# Editing a nanobody against a peptidyl-tRNA hydrolase

The target was a peptidyl-tRNA hydrolase from Oppiella nova, or possibly one domain of it. The site spanned two helical stretches, a loop and the neighbouring strands, with a mix of charged, polar and hydrophobic side chains.

Target sequence: MTKNLVQYIVVRGDLKWPTGALIGNACHASVAAIVKHMSTDPETQEYVSQLDSMTKVVLKADSADILQDVCHRLDQNSVKYYLWREQPEDIITCVATTPKPRDLLKPLLSHLKLFK

Starting nanobody (VHH): EVQLVESGGGLVQPGGSLRLSCAASGRTSSLNTMAWFRQAPGQEREFVAGIVLFTGKTLYADSVRGRFTNSRDNSKNTLYLQMNSLRAEDTAVYYCAADYQGTYAELQDIGQYKYWGQGTLVTVSS

Predicted structure:
Amino acid sequence: MTKNLVQYIVVRGDLKWPTGALIGNACHASVAAIVKHMSTDPETQEYVSQLDSMTKVVLKADSADILQDVCHRLDQNSVKYYLWREQPEDIITCVATTPKPRDLLKPLLSHLKLFK
Amino acid sequence: EVQLVESGGGLVQPGGSLRLSCAASGRTSSLNTMAWFRQAPGQEREFVAGIVLFTGKTLYADSVRGRFTNSRDNSKNTLYLQMNSLRAEDTAVYYCAADYQGTYAELQDIGQYKYWGQGTLVTVSS
């Protein structure tokens, strides 16, 4: 029985950084969210057990304030996530949720656009 | 590293109030969760109140909800616990805890926190 598990990653779109740096930061947050919760979170365990189907949704936050609002929405709904703070700049660049059913995460984050 | 030092404990009568402080020093700019735990004699350490610093979201144990208030100053280096309407059951050593990560869903989890203070004693007695 396949759950529609998805990891949402919200990346700052207002940084004037190379595309590769933004992608690297998203990868950092994604891996960290998984590794931190692997031993205790059944949905995280299920998500990584199916290596061929680890769906992600990457969204854009056009400011630090928008990223903070995202985290506030996740906190209000008891969703776990990982904040990635990039060095040496010492700024939070993105957030990755733990894997959750799309129907739970999408309503929380549907006000943001895909990072294109 | 982060060091945490609690203060403000003491002896107070039932119904009274106290304000605890937790001063953080060291690499404090990256902290994301802070919490108060307490331990009464012969009991395990239990969650009292916690806050996600990035979002400001707070959580209180049911036993203290409405009586205790968690807050932080604008410098983000000190966490306060205002304790009102104190009861004998609130007698305990109060510990401050902190971590670089954590979310609202993890605030009650004692294993979430890497950094701990030495504690401050609160005694509620007539």
């Amino acid at each position: 029985m396949t759950k529609n598990l998805v990891q949402y990653i919200v990346v700052r779109g207002d940084l004037k950084w190379p595309t590769g740096a933004l992608i690297g930061n998203a990868c950092h947050a994604s891996v960290a969210a998984i590794v931190k919760h692997m031993s205790t979170d059944p949905e995280t365990q299920e998500y990584v057990s199916q290596l061929d189907s680890m769906t992600k949704v990457v969204l854009k936050a056009d400011s630090a304030d928008i990223l903070q609002d995202v985290c506030h929405r996740l906190d209000q709904n008891s969703v776990k996530y990982y904040l990635w703070r990039e060095q040496p700049e010492d700024i939070i660049t993105c957030v990755a949720t733990t894997p959750k059913p799309r129907d739970l995460l999408k309503p929380l984050l549907s006000h943001l656009k895909l990072f294109k | 590293e982060v060091q945490l030092v609690e203060s403000g404990g003491g002896l107070v009568q039932p119904g009274g109030s106290l304000r605890l402080s937790c001063a953080a020093s060291g690499r404090t700019s990256s902290l994301n969760t802070m919490a108060w735990f307490r331990q009464a004699p012969g009991q395990e350490r239990e969650f009292v109140a916690g806050i996600v610093l990035f979002t400001g979201k707070t959580l209180y144990a049911d036993s203290v909800r409405g009586r205790f208030t968690n807050s932080r100053d604008n410098s983000k280096n000190t966490l306060y616990l205002q304790m009102n309407s104190l009861r004998a059951e609130d007698t305990a050593v109060y510990y401050c805890a902190a971590d670089y990560q954590g979310t609202y869903a993890e605030l009650q989890d004692i294993g979430q926190y890497k950094y701990w203070g030495q504690g401050t004693l609160v005694t509620v007695s007539s």

Every structure and binding effect here was computed with a predictive model, and none was measured. Each mutant was built on the running best and compared with it. Numbering is sequential along each chain and follows no antibody scheme.

## CDR1 and the CDR3 loop

The first mutant combined S29K and G102A. The binder's Ser29, in CDR1, had grazed target Arg85 and Asp90, and Gly102, in CDR3, had brushed target Lys36. It scored far below the starting design. No reliable bound arrangement emerged, so neither edit could be singled out, though even an added methyl can upset a loop that depends on glycine's flexibility.

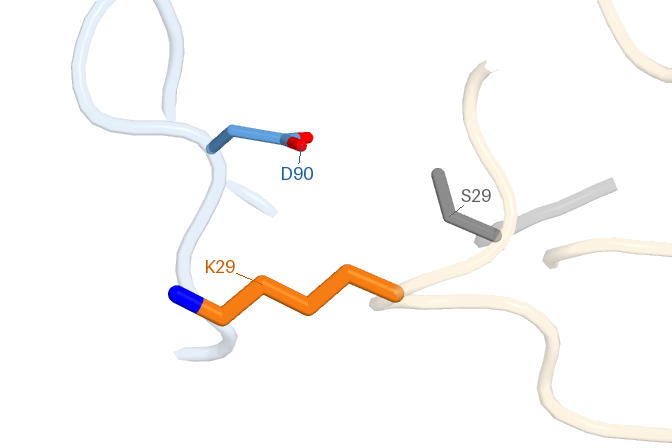
S29K near target Asp90, with the old side chain in gray, the new one in orange and the target residue in blue. Here and below, any dashes link polar atoms that lie close in one sampled model; the text counts only contacts that most of the models share.

Next came S29F, Q101Y and E106K. Ser29 had only its light contacts, while binder Gln101 lay against target Tyr82 and hydrogen-bonded to the backbone of Leu83. Binder Glu106 formed a salt bridge with target Lys36, hydrogen-bonded to His37 and touched Lys80. This mutant was expected to be a much weaker binder, and its position on the target was uncertain. Placing a positive charge beside two lysines was a plausible cause, although that edit was never tested alone.

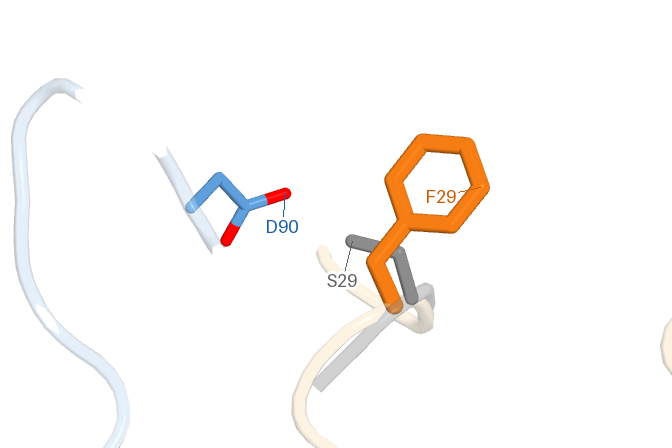
S29F near target Asp90, with the mutant laid onto the earlier design's pose.

K114A shortened a CDR3 lysine that had no lasting contact with the target. The result fell far below the running best, with no dependable complex. The contacts did not explain this loss.

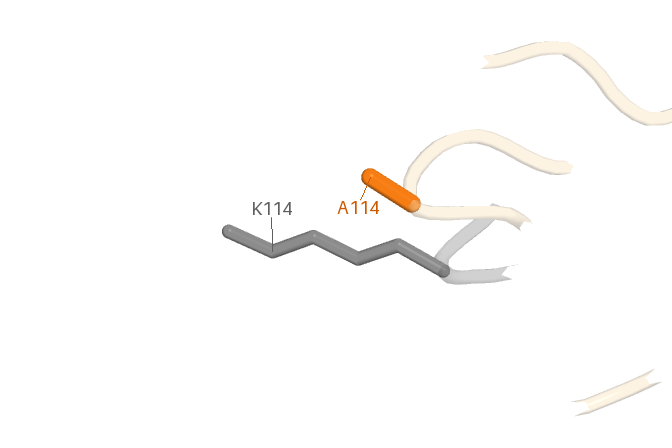
K114A, with no target residue close enough to be drawn.

## Around target Leu83

F54D changed a CDR2 residue whose ring lay against target Gln68, Cys71, Leu83 and Ile92, and whose backbone hydrogen-bonded to Gln68. The mutant scored far below the running best and could not be placed with confidence. Aspartate probably suited this largely nonpolar patch poorly, since burying a charge without a partner is costly.

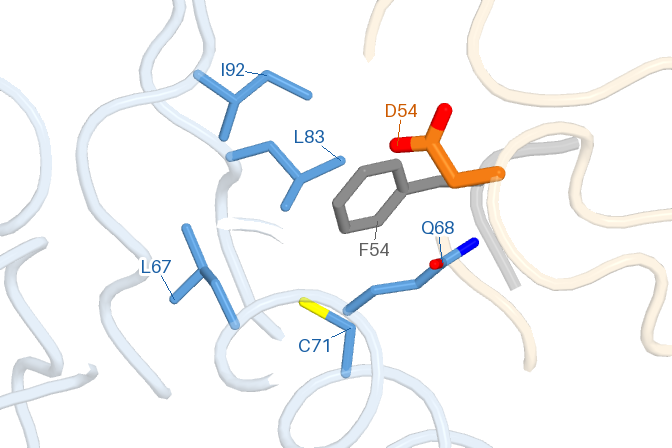
F54D laid onto the earlier design's pose, among target Leu67, Gln68, Cys71, Leu83 and Ile92.

Q101W replaced the glutamine that touched target Tyr82 and bonded to the Leu83 backbone. A far weaker binder was expected, and no clear binding mode appeared. Tryptophan may have been too bulky, or unable to reproduce the amide's hydrogen bond. Either reading also fitted the earlier mutant containing Q101Y.

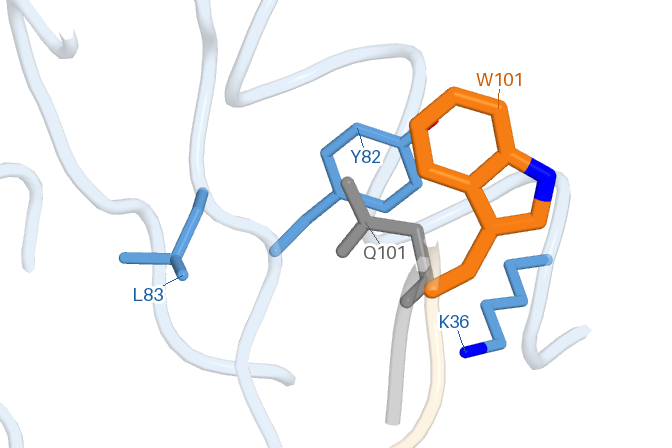
Q101W laid onto the earlier design's pose, beside target Lys36, Tyr82 and Leu83.

N32Q, V52N and F54L were made together, still on the starting design. Binder Asn32 had skimmed target Leu83, Val52 had rested against target Asp75, and Phe54 had covered the nonpolar patch. This mutant scored above the start and became the running best.

Its Asn52 hydrogen-bonded to target Asp75 and Tyr81. Leu54 kept the phenylalanine's contacts except the one with Ile92, and Gln32 lightly touched target Tyr81 and Leu83. Giving the Asp75 carboxylate a polar partner in place of a hydrocarbon was an attractive explanation, but the three edits could not be credited separately.

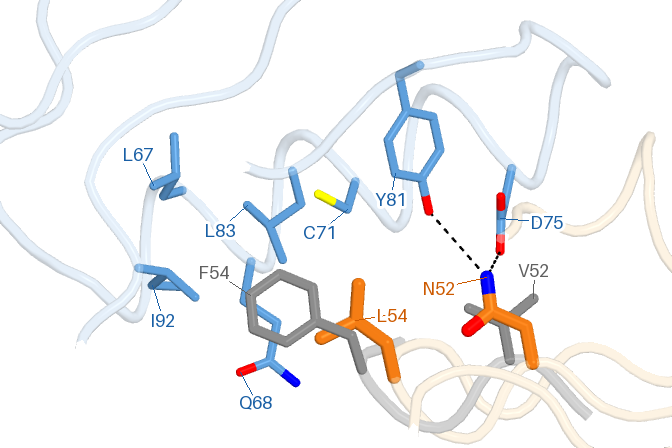
F54L and V52N with target Leu67, Gln68, Cys71, Asp75, Tyr81, Leu83 and Ile92.

## The loops facing target Tyr81 and Asp90

T33I altered a CDR1 threonine that made no steady contact with the target. It scored far below the new running best. Ile33 made none either, but binder Asn52 lost its hydrogen bond to target Tyr81, and binder Thr103 lost contact with target Lys80. This suggested that Thr33 helped position the contacting loops.

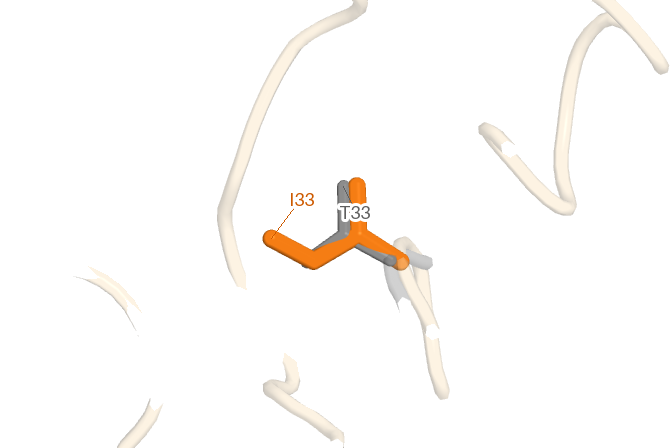
T33I, with no target residue near enough to be shown.

Y100D and T103S both lay in CDR3, where Tyr100 had no persistent target contact and Thr103 leaned on target Lys80 and Tyr81. The mutant was expected to be a stronger binder, and both edits were carried forward. Ser103 touched only Tyr81, while binder Lys57 regained a contact with target Asp75 seen in the starting design. The loops may have settled differently, but the contacts did not reveal which edit helped.

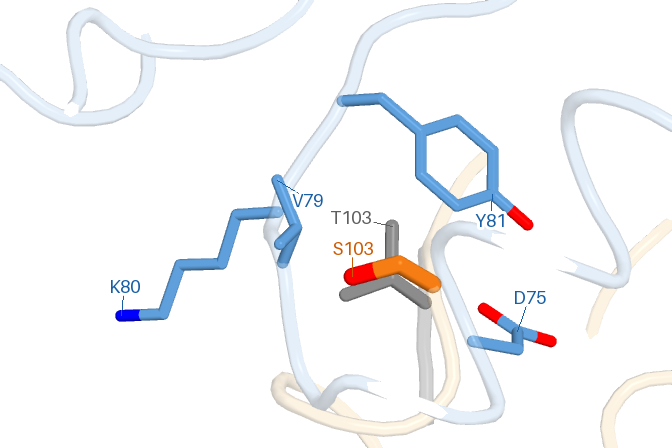
T103S with target Asp75, Val79, Lys80 and Tyr81.

N52D and T55P followed in CDR2. Asn52 had bonded to target Asp75 and Tyr81, while Thr55 had sat against target Cys71, His72 and Asp75, hydrogen-bonding to the last. The pair scored far below the running best and gave no trustworthy complex. Both edits removed hydrogen-bond donors near Asp75, and Asp52 probably repelled it as well. Proline could also have distorted the loop.

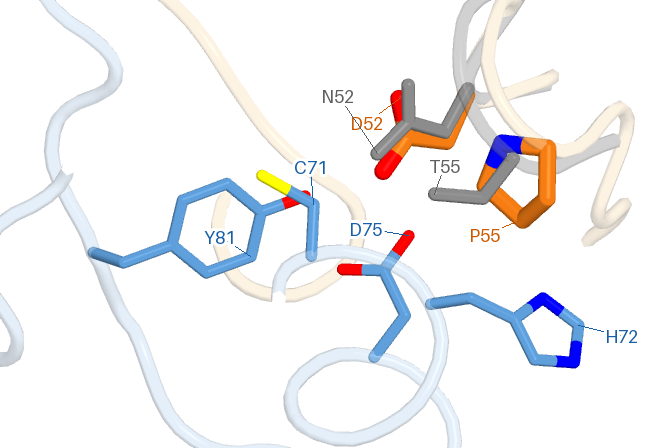
T55P and N52D laid onto the earlier design's pose, with target Cys71, His72, Asp75 and Tyr81.

S29Y replaced a serine that by then hydrogen-bonded to target Asp90. It scored about level with the running best and was not kept. Tyr29 rested against Asp90 without that bond, apparently an even trade. Since a large ring was tolerated here, bulk at position 29 seemed a less likely cause of the earlier losses.

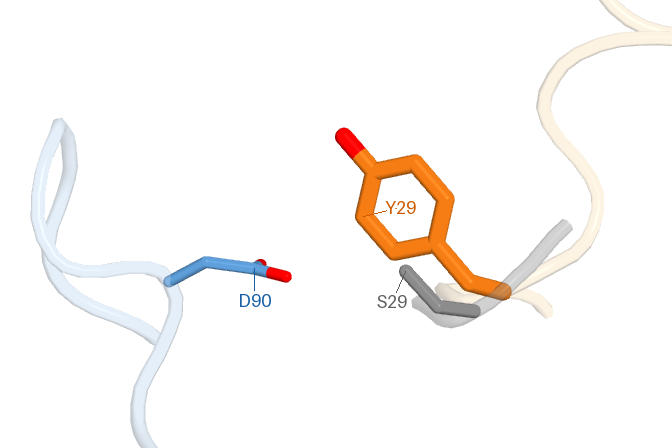
S29Y beside target Asp90.

## The CDR2 and CDR3 contacts around target Asp75

N52F and G102Y introduced two aromatic rings. Binder Asn52 had its bonds to target Asp75 and Tyr81, and Gly102 had glancing contacts with target Lys36 and Tyr81. This mutant was expected to be a much weaker binder, and its placement was unresolved. Phenylalanine could not supply the asparagine's side-chain hydrogen bonds, and either ring may have crowded the interface.

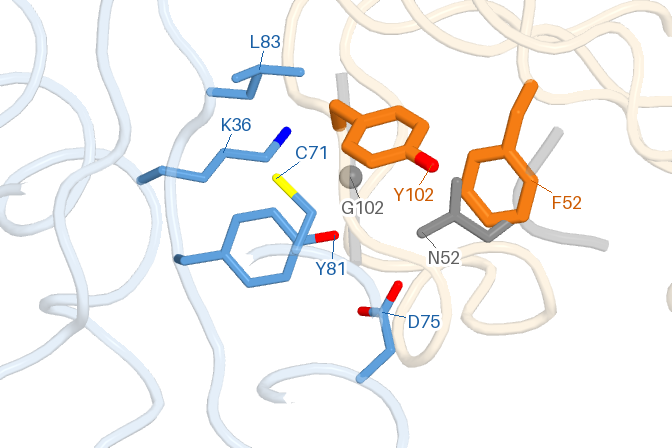
G102Y and N52F with target Lys36, Cys71, Asp75, Tyr81 and Leu83.

Another mutant changed the same two residues and one more, through N52V, G102P and Y104V. Binder Tyr104 had lain against target Asp75 and hydrogen-bonded to it through the backbone. The combination scored far below the running best, again without a credible complex. Valine at 52 had allowed a defined interface in the starting design, so suspicion also fell on CDR3, where proline restricted the backbone and valine replaced a broad ring.

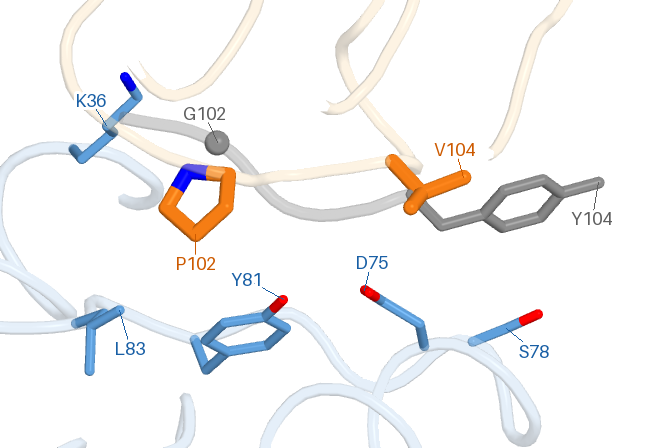
G102P and Y104V with target Lys36, Asp75, Ser78, Tyr81 and Leu83.

S29D, L54Y and Y104I involved all three loops. Ser29 had bonded to target Asp90, Leu54 had contacted target Gln68, Cys71 and Leu83, and Tyr104 had met target Asp75. The prediction was for a far weaker binder, with no settled orientation. Each edit offered a possible cause: like charges near Asp90, a hydroxyl in the nonpolar patch, or a beta-branched side chain disturbing the backbone bond to Asp75.

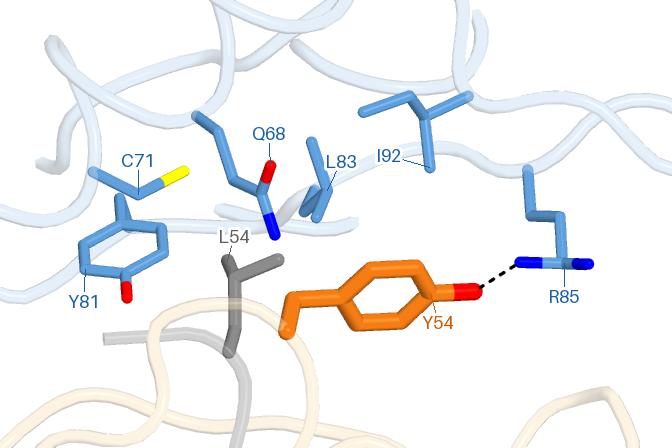
L54Y with target Gln68, Cys71, Tyr81, Leu83, Arg85 and Ile92.

Q32N, L54F and S103T restored three starting residues. Gln32 had brushed target Tyr81 and Leu83, Leu54 had occupied the nonpolar patch, and Ser103 had touched target Tyr81. This mutant scored below the running best. Phe54 recovered target Ile92 and Thr103 recovered target Lys80, while Asn32 grazed only Leu83. Those recovered contacts were thus no guarantee of stronger predicted binding, and at least one of Gln32, Leu54 and Ser103 appeared to be useful.

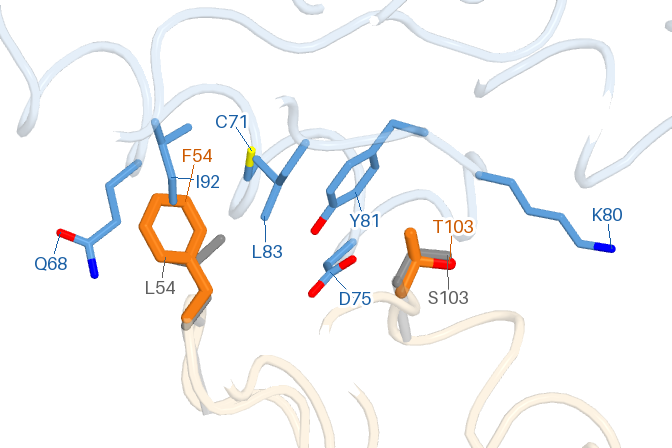
L54F and S103T with target Gln68, Cys71, Asp75, Lys80, Tyr81, Leu83 and Ile92.

K57S shortened a CDR2 lysine that had lain against target Asp75 and Gln76. The mutant scored above the running best and replaced it. Ser57 gave up Gln76 but stayed against Asp75 and gained a hydrogen bond to it. Despite its opposite charge, the lysine had shown no salt bridge there, so a short, well-placed hydroxyl probably served better than a long, flexible chain.

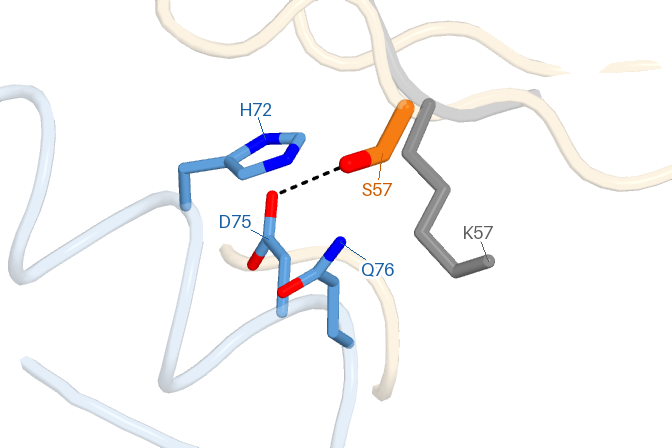
K57S with target His72, Asp75 and Gln76.

## The interface as a whole

The overall best design carried N32Q, V52N, F54L, K57S, Y100D and T103S. It scored far above the start, and its interface was predicted with confidence.

Final sequence: EVQLVESGGGLVQPGGSLRLSCAASGRTSSLQTMAWFRQAPGQEREFVAGINLLTGSTLYADSVRGRFTNSRDNSKNTLYLQMNSLRAEDTAVYYCAADDQGSYAELQDIGQYKYWGQGTLVTVSS

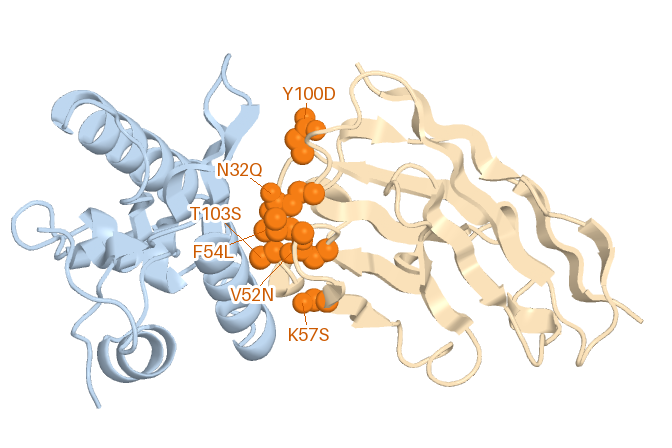
The whole final complex, with the target in pale blue, the binder in pale orange and the side chains that differ from the start as orange spheres.

The predictions favored a binder that surrounded target Asp75 with neutral hydrogen-bond donors: Asn52, Thr55, Ser57 and the backbone of Tyr104. Of these, only Ser57 had its benefit isolated by a single edit. Binder position 54 suited a hydrophobic side chain against target Cys71 and Leu83, and leucine was large enough.

In CDR3, the favored design kept the Gln101 amide at the backbone of target Leu83, small Ser103 against target Tyr81, and Ala105 against target Ser78 and Lys80. Acidic Glu106 and polar Gln112 both engaged target Lys36.

The predictions argued against aspartate at binder position 54 and tryptophan at 101, and against T33I and K114A even though neither position steadily touched the target. With less certainty, because those edits came in combinations, they also disfavored an acidic or hydrophobic residue at 52, proline at 55, a positive charge at 106, and replacing Gly102 or Tyr104.